# Nanobody variants against the Aquamicrobium BrnA antitoxin

Target, BrnA antitoxin from Aquamicrobium: MRGKRFSVVLDPTNLWTVWDGEEETPAVFGDRVLCSLSESEACSACDVLNAIDERRRWRRPQPVSQEGLRMENVLDPEVIAKFKATGPGWQSRINEVLRAAKL

Starting nanobody, numbered sequentially along the chain: QLQLVESGGGLVQPGGSLRLSCEASGFTVSKRWMGWYRQAPGKQRELVAFIAKRGKIYYADSVKGRFTISRDNAKNTVYLQMNSLRPEDTAIYYCATYLPVSPGSDEKMLYWGKGTPVTVSS

All complexes here are computer models, and the binding outcomes are predicted from them rather than measured.

## Design 1: Phe50Ile

With Phe50Ile in CDR2, binding would probably be weaker than for the starting nanobody. The phenylalanine rests against target Val28 and Val33, and a smaller, branched side chain may cover that hydrophobic patch poorly. The variant cannot be placed reliably on the target, so its contacts are unknown. The starting sequence stays.

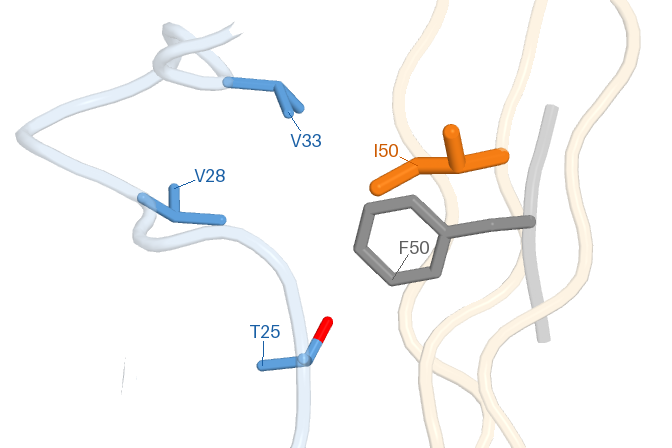
Phe50Ile, with the old side chain in gray, the new one in orange, and target Thr25, Val28 and Val33 in blue. Only one of the repeated predictions is pictured each time, with dashes for its possible hydrogen bonds; the text counts only contacts that most of the models share.

## Design 2: Tyr58Trp

Versus the starting nanobody, Tyr58Trp in CDR2 is predicted to bind better. Tryptophan keeps the tyrosine's packing against target Val33 and adds a hydrogen bond to the backbone of target Asp31. An indole offers both a broad nonpolar face and an NH donor, which plausibly suits this loop. Binder Tyr98 also picks up target Val9. This design becomes the current lead.

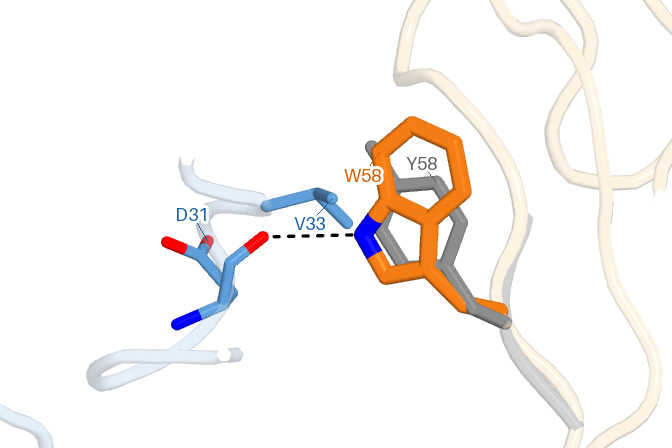
Tyr58Trp beside target Asp31 and Val33.

## Design 3: Trp58Lys and Leu110Gly

Against the current lead, the Trp58Lys and Leu110Gly variant is probably the weaker binder. Lysine retains the contacts with target Asp31 and Val33. In CDR3, glycine trades packing against target Asp11 and Pro12 for a backbone hydrogen bond to target Leu10, while binder Phe50 loses target Val28 and Val33. Reduced nonpolar contact may be the cost, but neither mutation can be blamed alone. Both are dropped.

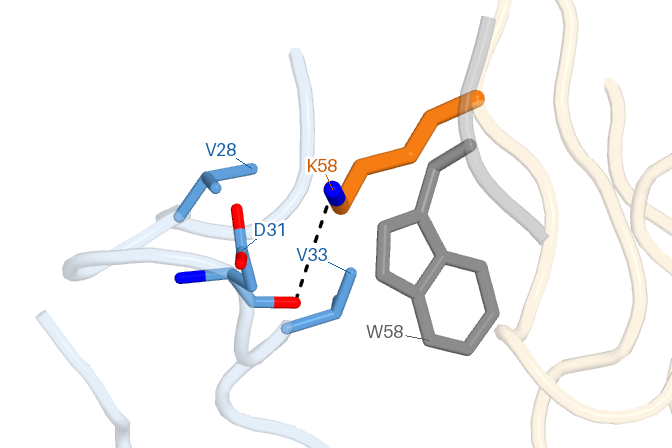
Trp58Lys with target Val28, Asp31 and Val33.

## Design 4: Ala52Ser

Consider Ala52Ser in CDR2: predicted affinity is about level with the current lead. Alanine only grazes target Thr25 and serine makes no lasting contact, so there seems little to gain or lose. The lead is unchanged.

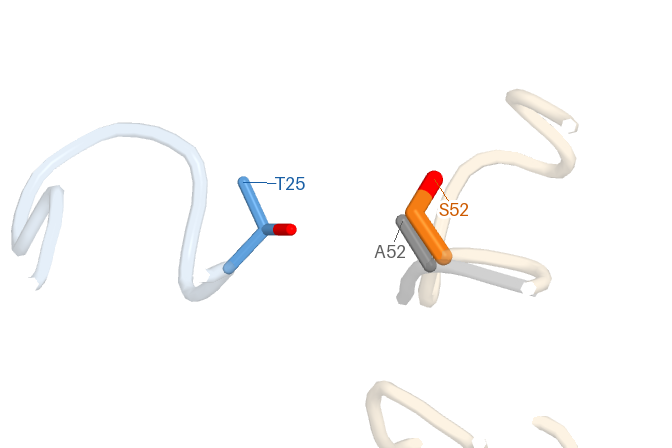
Ala52Ser near target Thr25.

## Design 5: Trp33Phe

The computed affinity with Trp33Phe in CDR1 exceeds that of the current lead. Phenylalanine gives up a hydrogen bond to target Thr25 but still lies against Thr25 and Pro26. Its neighbors adjust: binder Phe50 exchanges target Val33 for Thr25, binder Trp58 reaches target Val28, and binder Tyr98 leaves target Pro26. The smaller ring may let the aromatic side chains settle together more favorably. Phe33 is carried forward with Trp58.

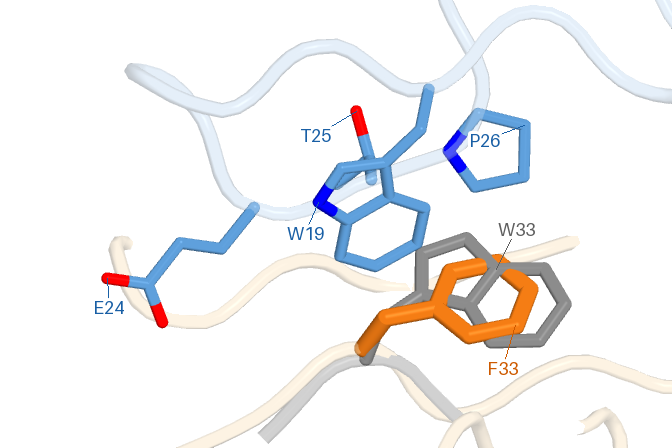
Trp33Phe among target Trp19, Glu24, Thr25 and Pro26.

## Design 6: Lys56Val and Tyr98Leu

Making Lys56Val in CDR2 and Tyr98Leu in CDR3 would probably compromise binding. Position 56 loses only a glancing contact with target Val28. Leucine at 98 touches target Val9 and Trp19 but cannot replace the tyrosine's hydrogen bonds to target Asp11 and Thr17. Binder Trp58 also loses its hold on target Val28 and Asp31. The missing hydrogen bonds are a plausible cause, though the mutations are not tested separately. Neither is kept.

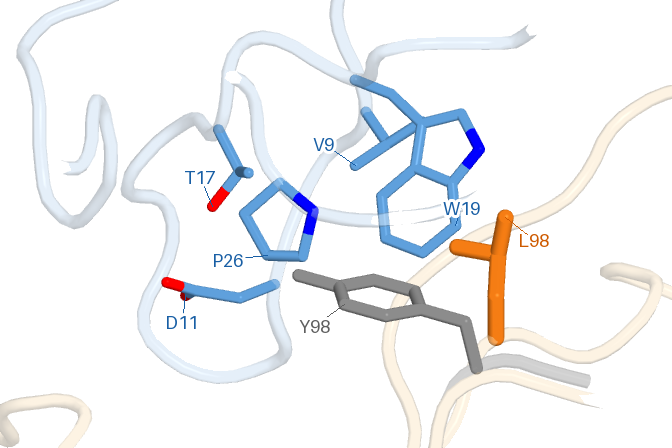
Tyr98Leu with target Val9, Asp11, Thr17 and Trp19.

## Design 7: Leu110Ile

Versus the current lead, Leu110Ile is predicted to bind far worse. Leucine only brushes target Asp11 and Pro12 in this lead, whereas isoleucine sits firmly against them, and binder Trp58 loses target Val28. Branching next to the backbone might disturb how CDR3 sits, but the contacts do not explain so large a drop. Leu110 stays.

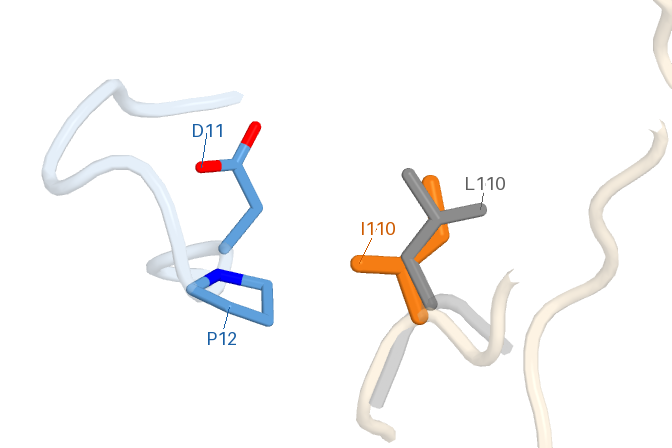
Leu110Ile beside target Asp11 and Pro12.

## Design 8: Lys53Tyr and Trp58Leu

Next to the current lead, the Lys53Tyr and Trp58Leu variant is probably a much weaker binder. Tyrosine still touches target Glu24 but lacks the charge for lysine's salt bridge. Leucine keeps target Val28 and Val33 but loses the hydrogen bond to the Asp31 backbone. Each CDR2 mutation thus removes a polar interaction, and either or both could be responsible. The pair is discarded.

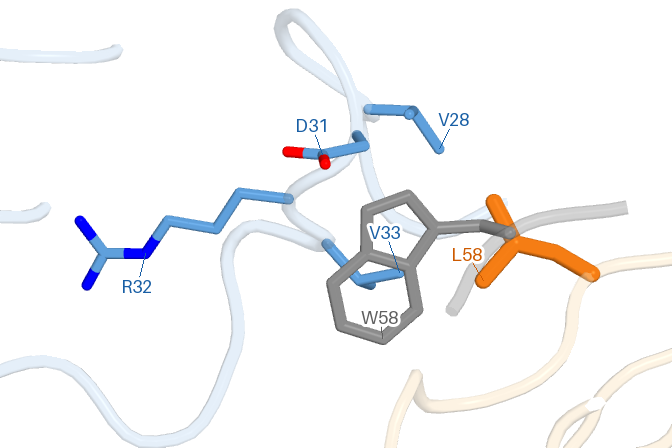
Trp58Leu with target Val28, Asp31, Arg32 and Val33.

## Design 9: Phe33Trp and Leu110Asp

Take Phe33Trp together with Leu110Asp: expected affinity falls far below the current lead. In the lead, these positions meet target Thr25 and Pro26 and, lightly, Asp11 and Pro12. The variant has no dependable bound arrangement to compare. It restores the less favored ring at 33, and an aspartate near target Asp11 could add charge repulsion. The lead holds.

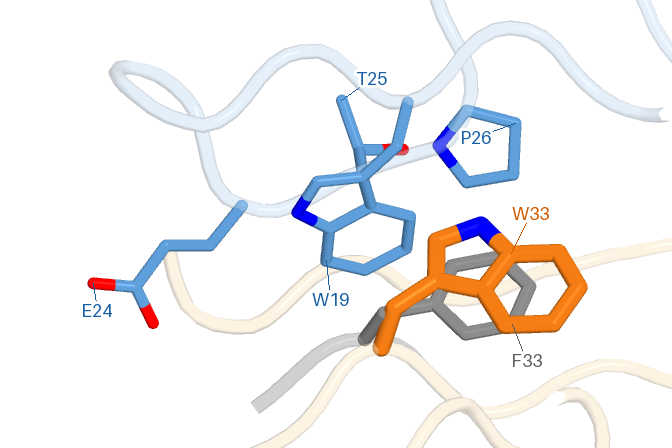
Phe33Trp with target Trp19, Glu24, Thr25 and Pro26.

## Design 10: Trp58Tyr and Lys108Glu

The modelled affinity with Trp58Tyr and Lys108Glu trails that of the current lead. Tyrosine retains target Val33 but loses Val28 and the Asp31 hydrogen bond, consistent with design 2. In CDR3, glutamate leans on target Trp19 as lysine does, so any cost of the charge reversal is unclear. Neither mutation goes forward.

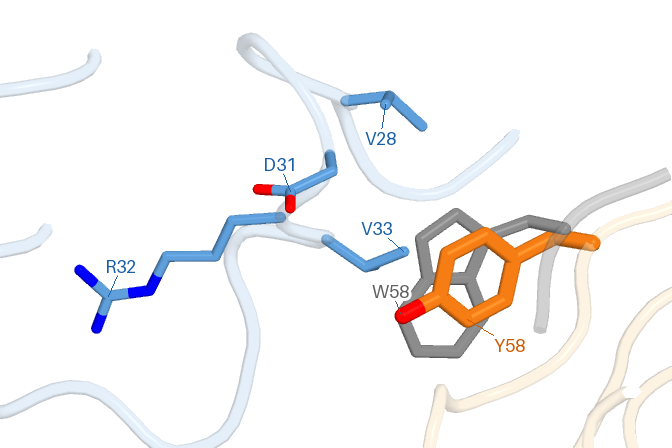
Trp58Tyr beside target Val28, Asp31, Arg32 and Val33.

## Design 11: Leu110Phe

If Leu110Phe were made, binding would probably suffer. The ring turns light contact with target Asp11 and Pro12 into packing that extends to Leu10 and Trp19. However, the nanobody shifts: its Leu47 loses target Val33, and its Phe50 and Trp58 lose target Val28. The local gain seems to come at the expense of the valine patch, and leucine is retained.

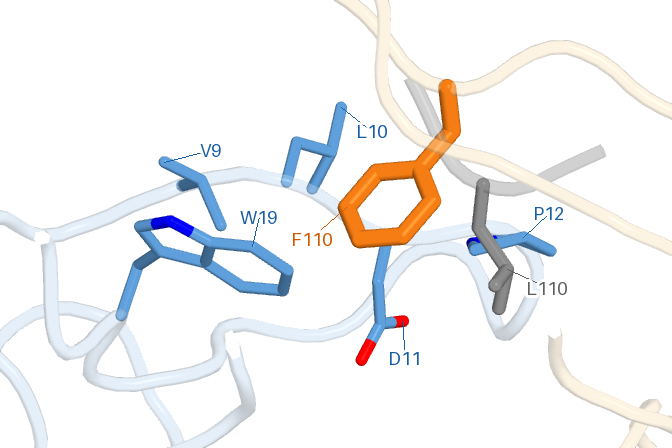
Leu110Phe among target Val9, Leu10, Asp11, Pro12 and Trp19.

## Design 12: Ala52Ser and Ile57Thr

Compared with the current lead, Ala52Ser plus Ile57Thr is predicted to bind better. Position 52 skims target Thr25 before and after, and neither residue at 57 has a stable target contact. Binder Lys53 gains packing against target Glu24, perhaps through a subtle adjustment of CDR2, but the contacts explain little. Ala52Ser alone is neutral in an earlier background and Ile57Thr is never tested alone, so the credit stays with the pair. Both join the lead.

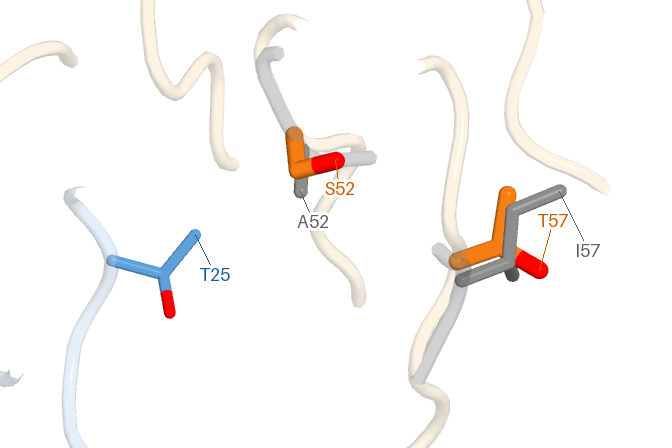
Ala52Ser and Ile57Thr with target Thr25.

## Design 13: Leu110Arg

Versus the current lead, the Leu110Arg variant is probably the weaker binder by far. Leucine now nestles against target Asp11 and Pro12. Arginine forms a salt bridge with Asp11 but abandons Pro12, while binder Trp58 loses target Val28 and binder Trp112 loses target Thr13. The new charge pair apparently cannot repay the lost packing, so the lead stands.

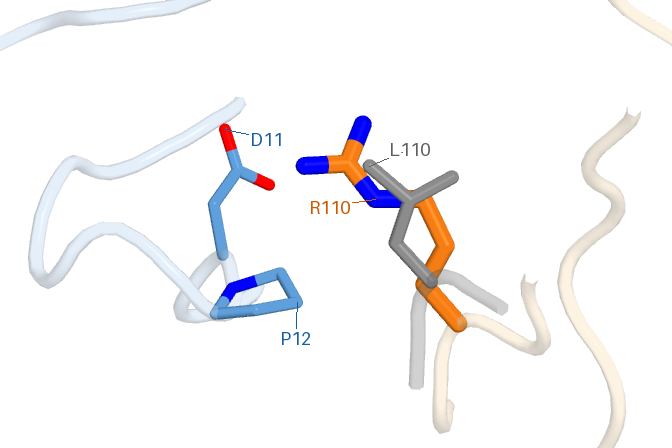
Leu110Arg beside target Asp11 and Pro12.

## Design 14: Phe33Trp

Consider Phe33Trp on its own: predicted affinity is lowered relative to the current lead. The hydrogen bond to target Thr25 returns, but binder Phe50 switches from target Thr25 back to Val33, and binder Trp58 loses target Val28. This mirrors design 5 and suggests that the fit of neighboring rings outweighs that bond. Phe33 stays.

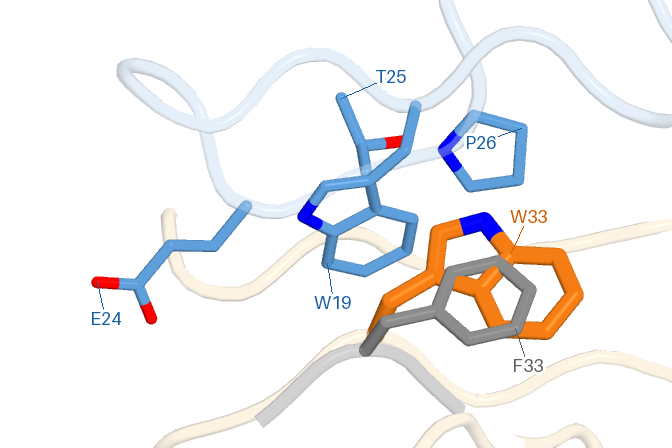
Phe33Trp near target Trp19, Glu24, Thr25 and Pro26.

## Design 15: Phe33Trp and Val101Thr

The affinity expected from Phe33Trp with Val101Thr falls short of the current lead. Position 101 in CDR3 makes no persistent target contact with either side chain, and the other contacts change just as in design 14. Threonine appears to offer no rescue, and both mutations are left behind.

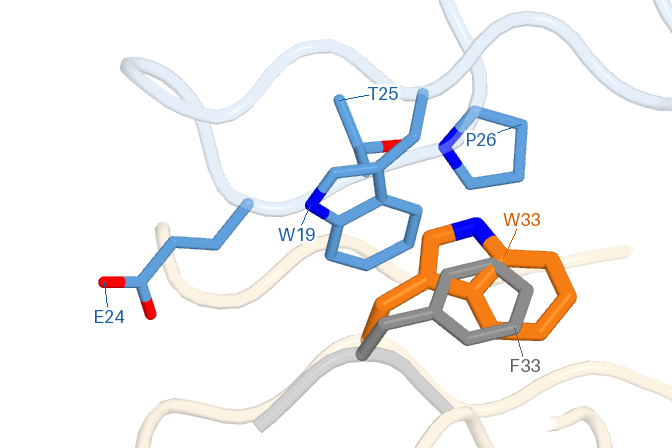
Phe33Trp alongside target Trp19, Glu24, Thr25 and Pro26.

## Design 16: Phe33Leu

With Phe33Leu, binding would probably be severely compromised. Leucine still meets target Thr25 and Pro26, and binder Phe50 gains contact with that proline, so the contacts alone do not account for the loss. Flat aromatic faces often stack well on proline, which may be what leucine lacks. The lead keeps phenylalanine.

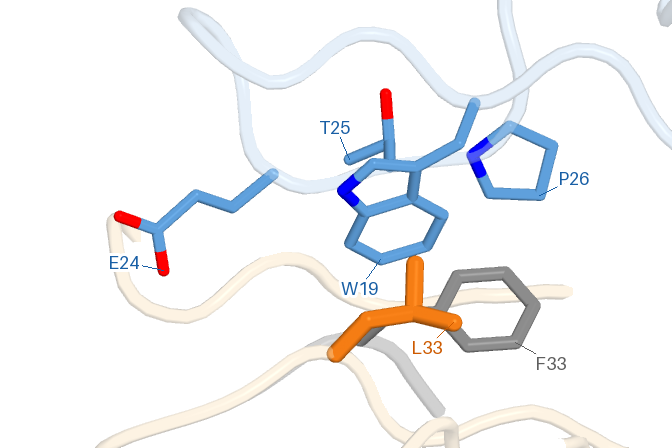
Phe33Leu with target Trp19, Glu24, Thr25 and Pro26.

## Design 17: Leu110Phe

Versus the current lead, which now carries Ser52 and Thr57, Leu110Phe is again predicted to bind worse. The ring spreads beyond target Asp11 and Pro12 to Val9, Leu10 and Trp19. Meanwhile binder Leu47 loses target Val33 and Cys35, and binder Trp58 loses target Val28. As in design 11, extra bulk seems to loosen packing elsewhere, and the mutation is dropped.

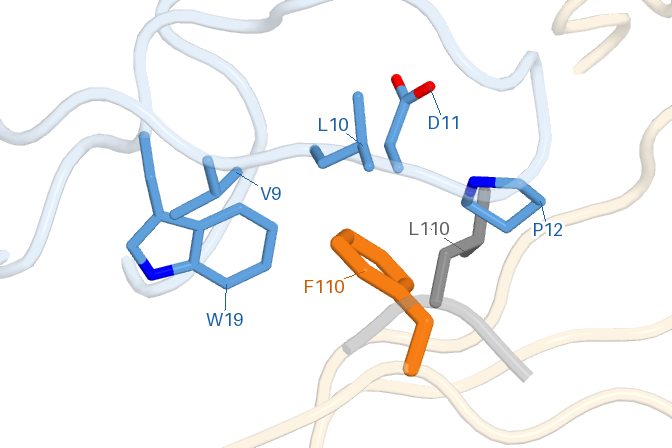
Leu110Phe with target Val9, Leu10, Asp11, Pro12 and Trp19.

## Design 18: Phe50Glu

Against the current lead, the Phe50Glu variant is probably a far weaker binder. Packing against target Thr25 and Val28 gives way to faint contacts with Thr25, Pro26 and Val33, and binder Trp58 loses target Val28. A carboxylate is likely costly to bury on this largely nonpolar surface. Phe50 is retained.

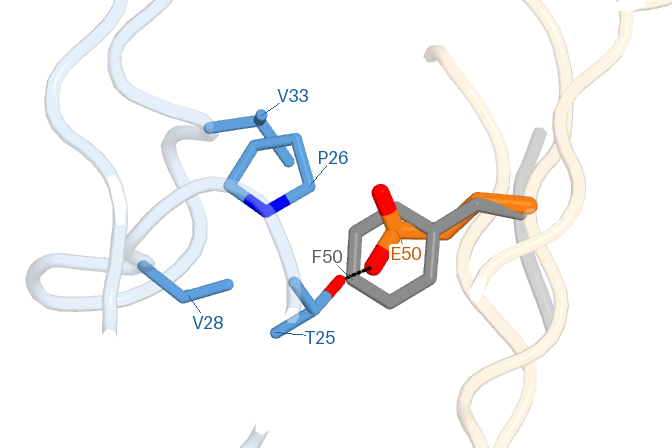
Phe50Glu among target Thr25, Pro26, Val28 and Val33.

## What the predictions favor

The best overall is design 12, carrying Trp33Phe, Ala52Ser, Ile57Thr and Tyr58Trp. It is predicted to bind far better than the starting nanobody, with moderate confidence in the modelled interface.

Its sequence: QLQLVESGGGLVQPGGSLRLSCEASGFTVSKRFMGWYRQAPGKQRELVAFISKRGKTWYADSVKGRFTISRDNAKNTVYLQMNSLRPEDTAIYYCATYLPVSPGSDEKMLYWGKGTPVTVSS

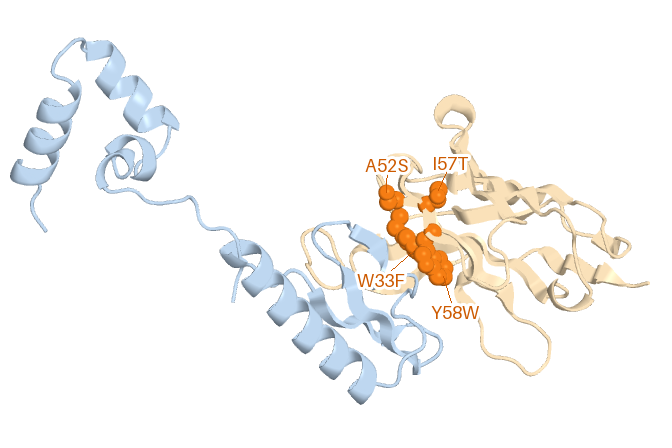
The final complex, with the target in pale blue, the binder in pale orange and side chains that differ from the start as orange spheres.

The predictions favor an aromatic cluster on the binder: Phe33 over target Thr25 and Pro26, Phe50 over target Thr25 and Val28, and Trp58 across target Val28 and Val33 with a hydrogen bond to the Asp31 backbone. Many variants predicted to be weaker lose the contact between binder Trp58 and target Val28, even when the mutation lies elsewhere. The binder's framework residues Leu47 and Trp112 extend the packing, though neither is varied here.

Around that cluster, the models pair binder Lys53 and Arg54 with target Glu24 and Glu23, and binder Tyr98 with target Asp11 and Thr17. Positive charges and a hydrogen-bonding ring look worth keeping there, although Lys53 and Tyr98 change only in double mutants and Arg54 is untested. Binder Ser52 and Thr57 are favored as a pair, and leucine at 110 outranks every replacement tried.

The predictions argue against a nonaromatic residue at binder position 33 or 50, the larger tryptophan at 33, and charge at 50 or 110. An added hydrogen bond, salt bridge or larger ring is not favored when it comes with poorer packing across the rest of the interface.